# Stepwise edits to a minibinder against AF_0758

The binder covered a surface of AF_0758, an uncharacterized protein from Archaeoglobus fulgidus, made up of one face of a helix, several strands bearing hydrophobic side chains, and a long loop. The 92-residue minibinder met this surface with two helices and a strand. All structures were modelled, and each edit's effect on binding was computed rather than measured.

Target sequence: NTMTEDMKRSVMSQSLEQSFKKIQYIIHSVSFGEVPSQAVEIELQGGTLTLDKSDPEFIVAFVNYTETNPSNLPCGRVPNSVPLCINLSTGRLYTACTHTGYNFSACTLNHTIGKIVYRYKDWFLTLEAGSVFSKYSNQDYSKLLYEPRILYNATLSTPGKRFLVMTIPLLDGELSIGGSGRFRFVLNEGNSNVSLISVSNLGQDFNDAYVILRGTENKDAWCRFFERSGDVFNTTLDDTKTSYRRCSNSENAMASIKLSNVHEIIVIFRQVLFST

Starting binder sequence: SDRYEIRVRTNDPWLARLIALEIQHLAYKMGYEVTIVIEGDEVRIRFRGDPDELEEFLDAIRMIAQRFAQRLAWYFGKPTPEITVTVHTEDS

Structure prediction before any mutation:
């Protein structure tokens, strides 16, 4: 009986994890135009599945360490960016840089990108920023199950150029279902397009770029992903080989990576709508 | 198994980078290890496999590259490119 119960729990968790892998794929398919809409059926097995539109926040910041007034930055070079002050310790954004230390002027793009969360008792599956994580409520760490869409293991043939390409789904709409049995929801392409295309030669007007995920319950898994992918990130993101700002275990639930000497950054945010 | 280089010409350097991302994820899903080099508007994918694996991967690349290039060009307000996919064997 104990082996049978363990097998049933394993099948349940594998089934939900596979469902999240399918959802991840469908989010991308709908985001980038294979179909405008696709229905998903899922067995929730007594848990709940909800869309949380309040967290996390995804931030890309192009920082100038010496400019004290953000409105003096040439943010026209960073499409759709806003000149703000960023606290690099917390990821918080302000209109003015009134404090020294980790507060710096930046051209910033930020979006609350949302997440979907499956909960069964103390077990959580989360899809955020195109990635899927598993976590138990009594643990301080998460397990990354399915990686985000970040281009790695690629180079430009022109020496000395570094680049980063990412696609980040913005999850919106409505999803709140739960119980036993089979449930259906629909994923639709969104009506708003948001993209960031950075100008080459970043270092002309900015010292560094930062990618920050704030308000995540999975900060340690994000940090391990950034560090474990370090060969790819170091090859494409930071030829100085060190970033003292790669991860933060602060109470602000933040993960970040510093991108020095990056020649080109392309980040695409694309809205996907959940409906029932 | 042989070494191949698949070349996807996009005629737009921005689309090459985005197509490279899609091809990387395709390779991951199919269980293939690849090395990707981007030269201007061309994505070069180094792949090791037998001819059947190559044909399967190449068919998948053609389908995804054309569909995504059309959608991405529309999304960025650019002309729809003509996508050319060729394969080269790394003999000798």
């Amino acid at each position: 009986n104990t082996m049978t119960e363990d097998m049933k729990r394993s099948v349940m968790s594998q089934s939900l994890e596979q469902s999240f892998k399918k959802i991840q794929y469908i989010i991308h398919s709908v985001s980038f135009g294979e179909v405008p809409s696709q229905a998903v059926e899922i067995e929730l097995q007594g848990g709940t599945l909800t869309l949380d539109k309040s967290d996390p926040e995804f931030i890309v910041a192009f920082v100038n360490y010496t400019e004290t007034n953000p409105s003096n930055l040439p943010c026209g070079r960073v499409p759709n960016s806003v000149p703000l002050c960023i606290n690099l310790s917390t990821g918080r954004l302000y209109t003015a840089c009134t404090h020294t230390g980790y507060n710096f002027s930046a051209c910033t793009l930020n979006h609350t990108i949302g997440k979907i969360v499956y909960r069964y008792k103390d077990w959580f599956l989360t899809l955020e920023a195109g990635s899927v994580f598993s976590k138990y409520s009594n643990q301080d760490y998460s397990k990354l199950l399915y990686e985000p869409r970040i281009l790695y293991n690629a180079t430009l043939s022109t020496p000395g150029k570094r680049f980063l390409v990412m696609t980040i789904p913005l999850l919106d709409g409505e999803l709140s279902i739960g119980g036993s049995g089979r449930f259906r929801f629909v994923l639709n392409e969104g009506n708003s397009n948001v993209s960031l295309i950075s100008v080459s030669n970043l270092g002309q007007d900015f010292n560094d770029a930062y990618v920050i995920l704030r308000g995540t319950e999975n900060k340690d898994a994000w940090c391990r992903f950034f560090e474990r992918s370090g060969d790819v990130f170091n090859t494409t993101l930071d030829d100085t080989k060190t970033s003292y700002r790669r991860c933060s275990n602060s109470e602000n639930a933040m993960a970040s990576i510093k991108l020095s000497n990056v020649h080109e950054i392309i980040v695409i945010f694309r809205q996907v709508l959940f409906s029932t | 198994s042989d070494r191949y280089e698949i070349r996807v010409r996009t005629n737009d350097p921005w689309l090459a980078r985005l197509i490279a991302l899609e091809i990387q994820h395709l390779a991951y899903k199919m269980g293939y290890e690849v090395t990707i080099v981007i030269e201007g508007d061309e994505v070069r994918i180094r792949f090791r496999g037998d001819p059947d694996e190559l044909e399967e991967f190449l068919d998948a690349i053609r389908m995804i590259a054309q569909r995504f290039a059309q959608r991405l060009a529309w999304y960025f307000g650019k002309p729809t490119p003509e996508i050319t996919v060729t394969v080269h064997t790394e003999d000798s």

Each step was built on, and compared with, the best design up to that point, termed the parent sequence.

## Step 1: E22H and Q70D

Together, E22H and Q70D ranked far worse and were discarded. Binder E22, in the first helix, had formed a salt bridge with target R149 and a hydrogen bond with target H28, whereas binder Q70, in the second helix, had no stable partner. Losing the salt bridge was a plausible cause, but the edits were not separated and the variant could not be placed reliably on the target.

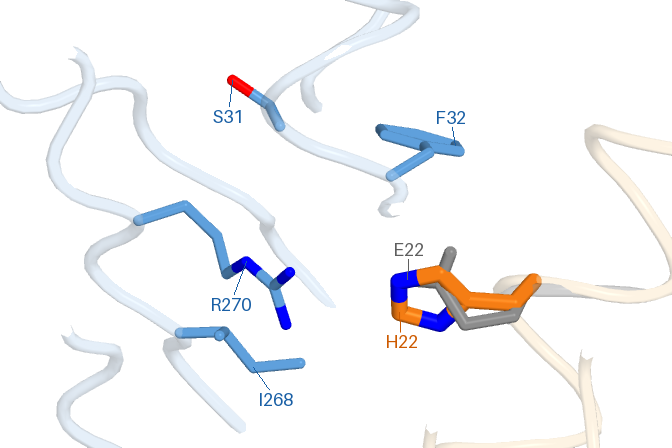
E22H near target S31, F32, I268 and R270 (blue), with the old binder laid onto the new pose, the old side chain gray and the new one orange. Only one of the repeated predictions is pictured each time, with dashes for its possible hydrogen bonds; some don't hold up in repeat predictions, and the text doesn't count them.

## Step 2: Q24F

Predicted affinity decreased sharply with Q24F, leaving the parent sequence unchanged. This first-helix glutamine had rested against target L151 and hydrogen-bonded to the backbone of target I150. Phenylalanine is bulkier and cannot make that bond, which may explain why no dependable complex emerged.

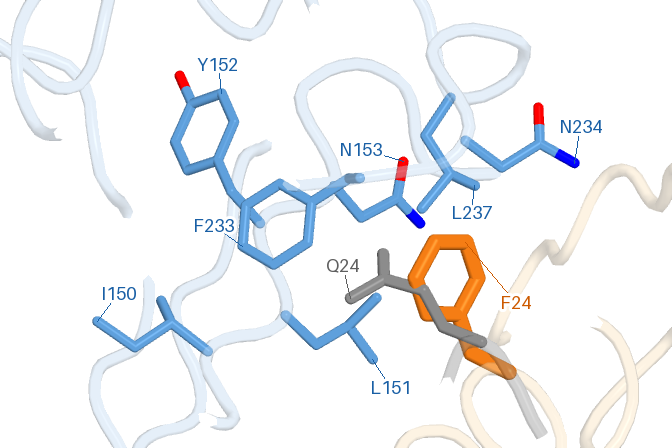
Q24F with target I150, L151, Y152 and N153.

## Step 3: H25Y and Q70K

The variant carrying H25Y and Q70K ranked better and became the parent sequence. In the first helix, binder H25 had lain against target R149. Tyrosine kept that contact and, with its longer reach, hydrogen-bonded to target Q24 and the backbone of target E147. Binder K70 only grazed target E34, although their charges were complementary. Elsewhere, binder L21 gained contact with target M166, and binder Y28 and Y75 gained hydrogen bonds. The contacts suggested a larger role for H25Y, but neither edit was tested alone.

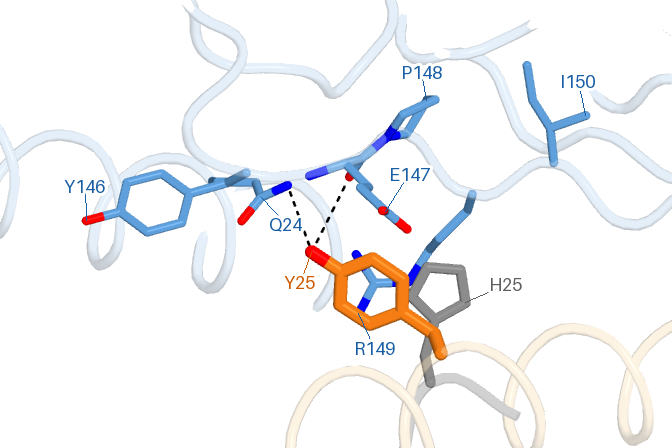
H25Y with target Q24, E147 and R149.

## Step 4: L21A

L21A ranked far worse and was not kept. From the middle of the first helix, the leucine had reached target loop residues R149, I150 and L151 and target strand residues V165 and M166. A methyl group probably left this largely nonpolar site unfilled, though the variant's placement was too uncertain to confirm it.

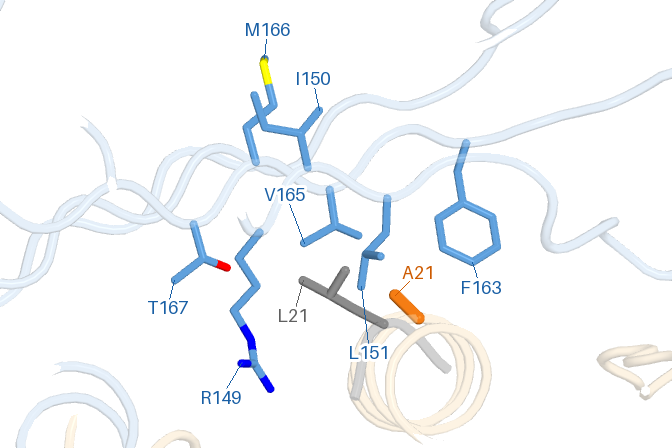
L21A with target R149, I150, L151, V165 and M166.

## Step 5: R71Q

R71Q caused a large decrease in predicted affinity and was dropped. In the second helix, binder R71 had lain across target F32 and G33, hydrogen-bonded to the glycine's backbone and formed a salt bridge with target E189. The shorter, neutral glutamine presumably could not replace this combination, and it yielded no trustworthy binding geometry.

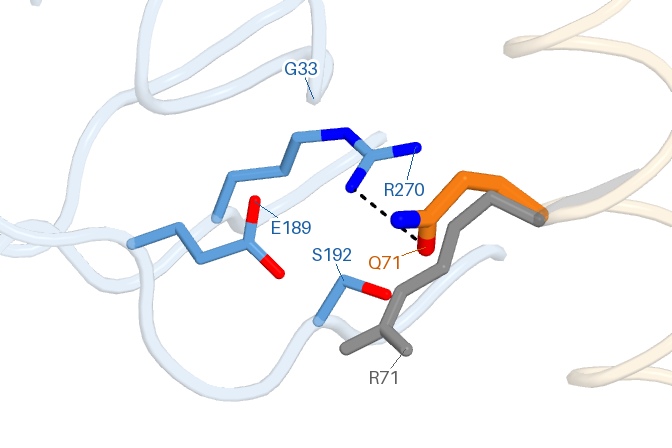
R71Q near target G33, E189 and R270, with the old binder laid onto the new pose.

## Step 6: R71H

With R71H, the design ranked far below the parent sequence, which was retained. The complex was again poorly defined. Histidine is short and mostly uncharged at neutral pH, so both replacements pointed to a need for arginine's reach and charge near target E189.

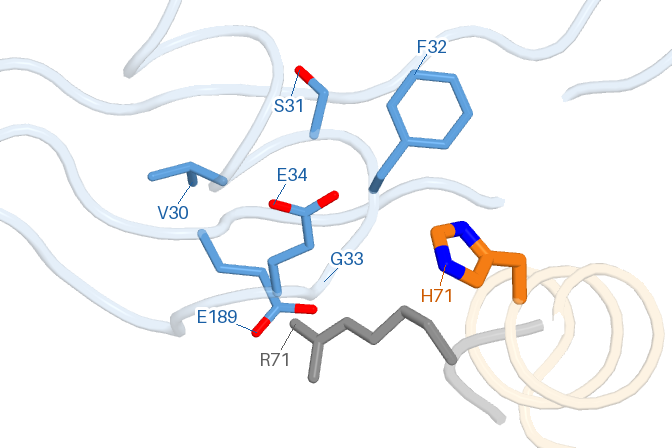
R71H with target F32, G33, E34 and E189.

## Step 7: A20V and E39S

Combining A20V with E39S greatly decreased predicted affinity, and neither was carried forward. Binder A20, in the first helix, had only brushed target L151, while binder E39, in the second strand, had contacted target S157. Branched valine suits helices less well than alanine, but these modest contacts did not explain so large a loss, and the variant lacked a reliable model.

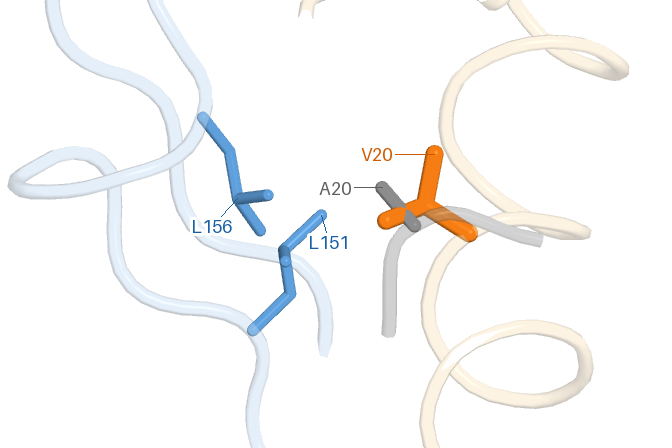
A20V with target L151 and L156.

## Step 8: K29D

Predicted affinity increased with K29D, which joined the parent sequence. Binder K29, in the first helix, had touched target Y25 in the starting design but by now had no persistent contact. Aspartate formed a salt bridge with target K21, so reversing the charge probably turned an idle, possibly repulsive position into an attractive one. Binder Y28 also gained a hydrogen bond to the backbone of target L145.

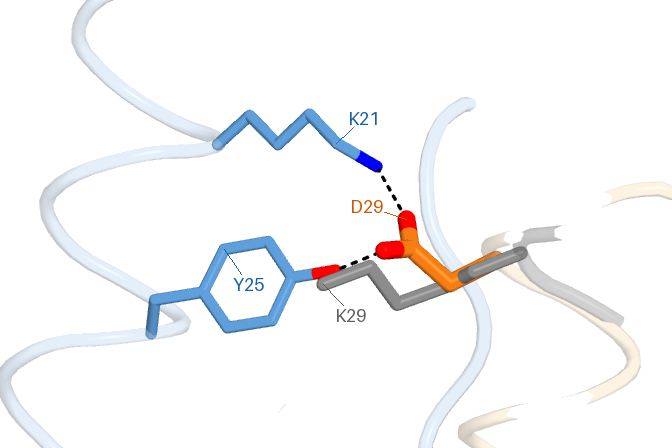
K29D with target K21 and Y25.

## Step 9: Y25N

Y25N ranked far worse, so the binder kept its tyrosine. Asparagine still touched target R149 but lost the hydrogen bond to target Q24, and nearby binder Y28 lost its bonds to the backbone of target L145 and E147. Gains elsewhere did not compensate. The long aromatic side chain apparently both reached the target helix and steadied neighbouring contacts.

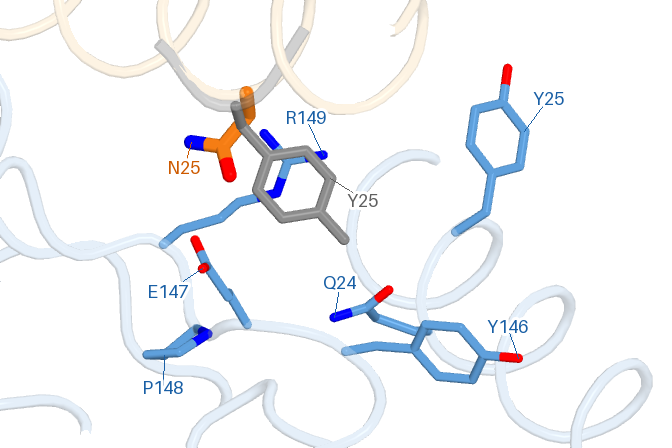
Binder edit Y25N with target Q24, E147 and R149.

## Step 10: Y75N

Y75N left the ranking essentially unchanged and was not adopted. The second-helix tyrosine had leaned on target R270, whereas asparagine made only glancing contact with target F32 and R270. Binder Q24 also lost its hold on target Y152. The ring at binder position 75 therefore seemed dispensable in this parent sequence.

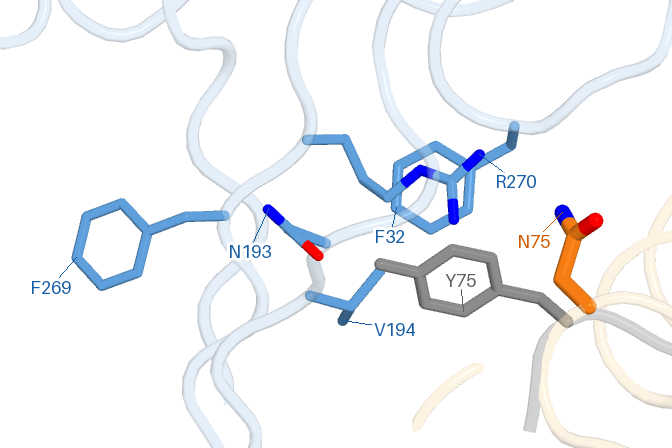
Y75N with target F32, N193 and R270.

## Step 11: F76L

The F76L variant ranked better and replaced the parent sequence. In the second helix, phenylalanine had contacted target L196, and leucine met target I197 instead. Binder L18, R67 and F68 gained interactions with target I266, E34 and S29, respectively, while binder W14 and R17 lost some packing. The smaller hydrophobic side chain may have let both helices settle more favorably.

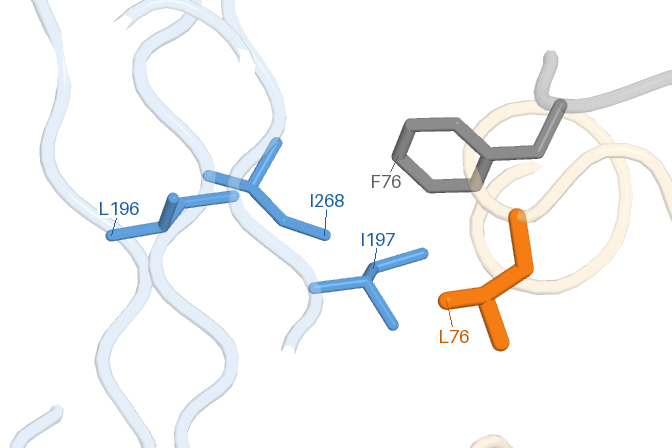
F76L with target L196, I197 and I268.

## Step 12: L21I

Predicted affinity decreased steeply with L21I, and leucine stayed. Isoleucine preserved the contacts with target R149, I150, L151 and V165 but missed target M166, and binder Q24 lost its hydrogen bond to the backbone of target I150. Because these isomers differ in where they branch, the site appeared to select for shape as well as hydrophobicity.

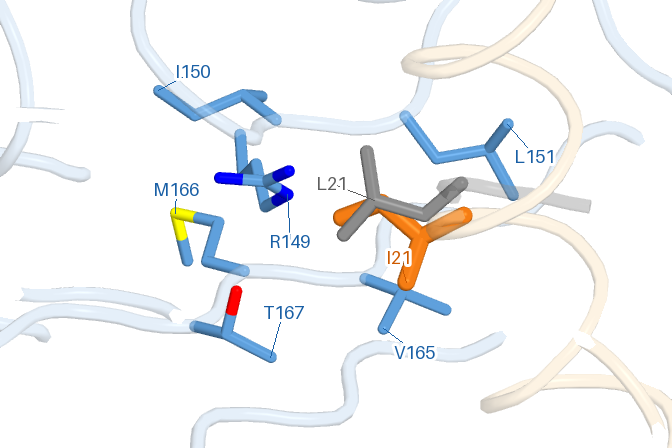
L21I with target R149, I150, L151, V165 and M166.

## Step 13: W14K and L21D

The pair W14K and L21D ranked far worse and was rejected. In the first helix, binder W14 had covered target I197, S198, E264 and I266, and binder L21 had filled the site beside target V165 and M166. Burying charges against nonpolar groups is costly, which may be why no credible arrangement was found. Each edit's share remained unknown.

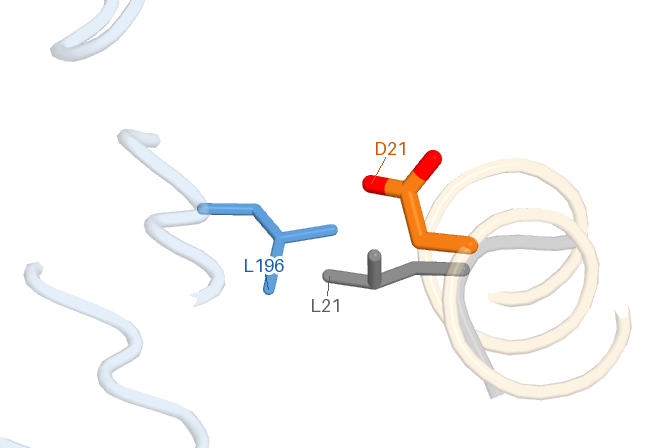
L21D near target L196, with the old binder laid onto the new pose.

## Step 14: L18F and Q24T

A large decrease in predicted affinity followed L18F and Q24T, so the parent sequence stood. At binder position 18, in the first helix, phenylalanine kept leucine's contacts with target I266 and I268 and added target V165 and T167. Threonine, however, lost the hydrogen bonds that binder Q24 had made to the backbone of target I150, Y152 and N153, and the binder shifted. The bulkier ring, the shorter polar side chain or both could have been responsible.

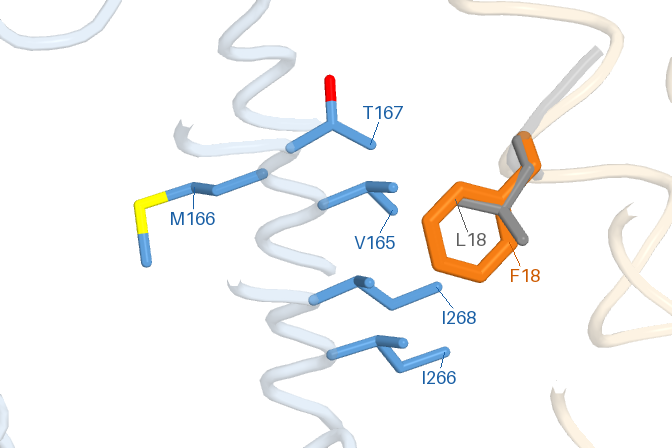
L18F with target V165, T167, I266 and I268.

## The design with H25Y, K29D, Q70K and F76L

The best design overall carried H25Y, K29D, Q70K and F76L, and ranked far better than the start.

Final binder sequence: SDRYEIRVRTNDPWLARLIALEIQYLAYDMGYEVTIVIEGDEVRIRFRGDPDELEEFLDAIRMIAQRFAKRLAWYLGKPTPEITVTVHTEDS

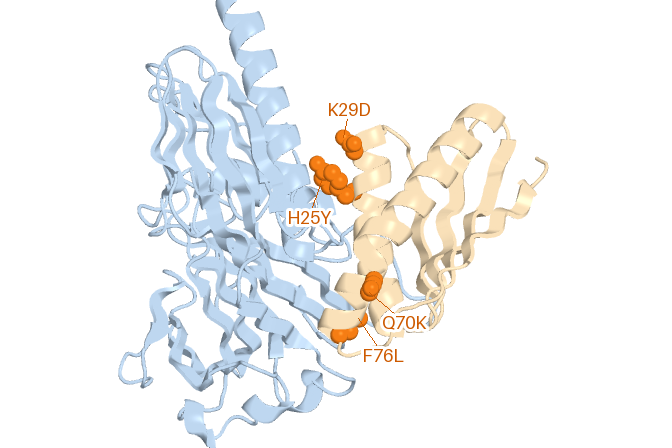
The final complex, with the target pale blue, the binder pale orange and side chains that differ from the start as orange spheres.

## What the predictions favored

In the binder's first helix, the predictions favored leucine at 21 between the target's loop and strands, glutamine at 24 for the loop backbone, tyrosine at 25 reaching target Q24, and aspartate at 29 opposite target K21. In the second helix, they favored arginine at 71 beside target E189 and leucine over phenylalanine at 76, while position 75 had tolerated asparagine. Binder W14, L18 and E22 also lined the interface but were edited only alongside other positions. The salt bridge from binder R17 to target E264, and the backbone pairing of binder I36 and I38 with the target loop, went untested.

The edits to avoid, by these predictions, were those that shortened or reshaped binder L21, removed the charge and reach of binder R71, or sacrificed the hydrogen bonds at binder positions 24 and 25.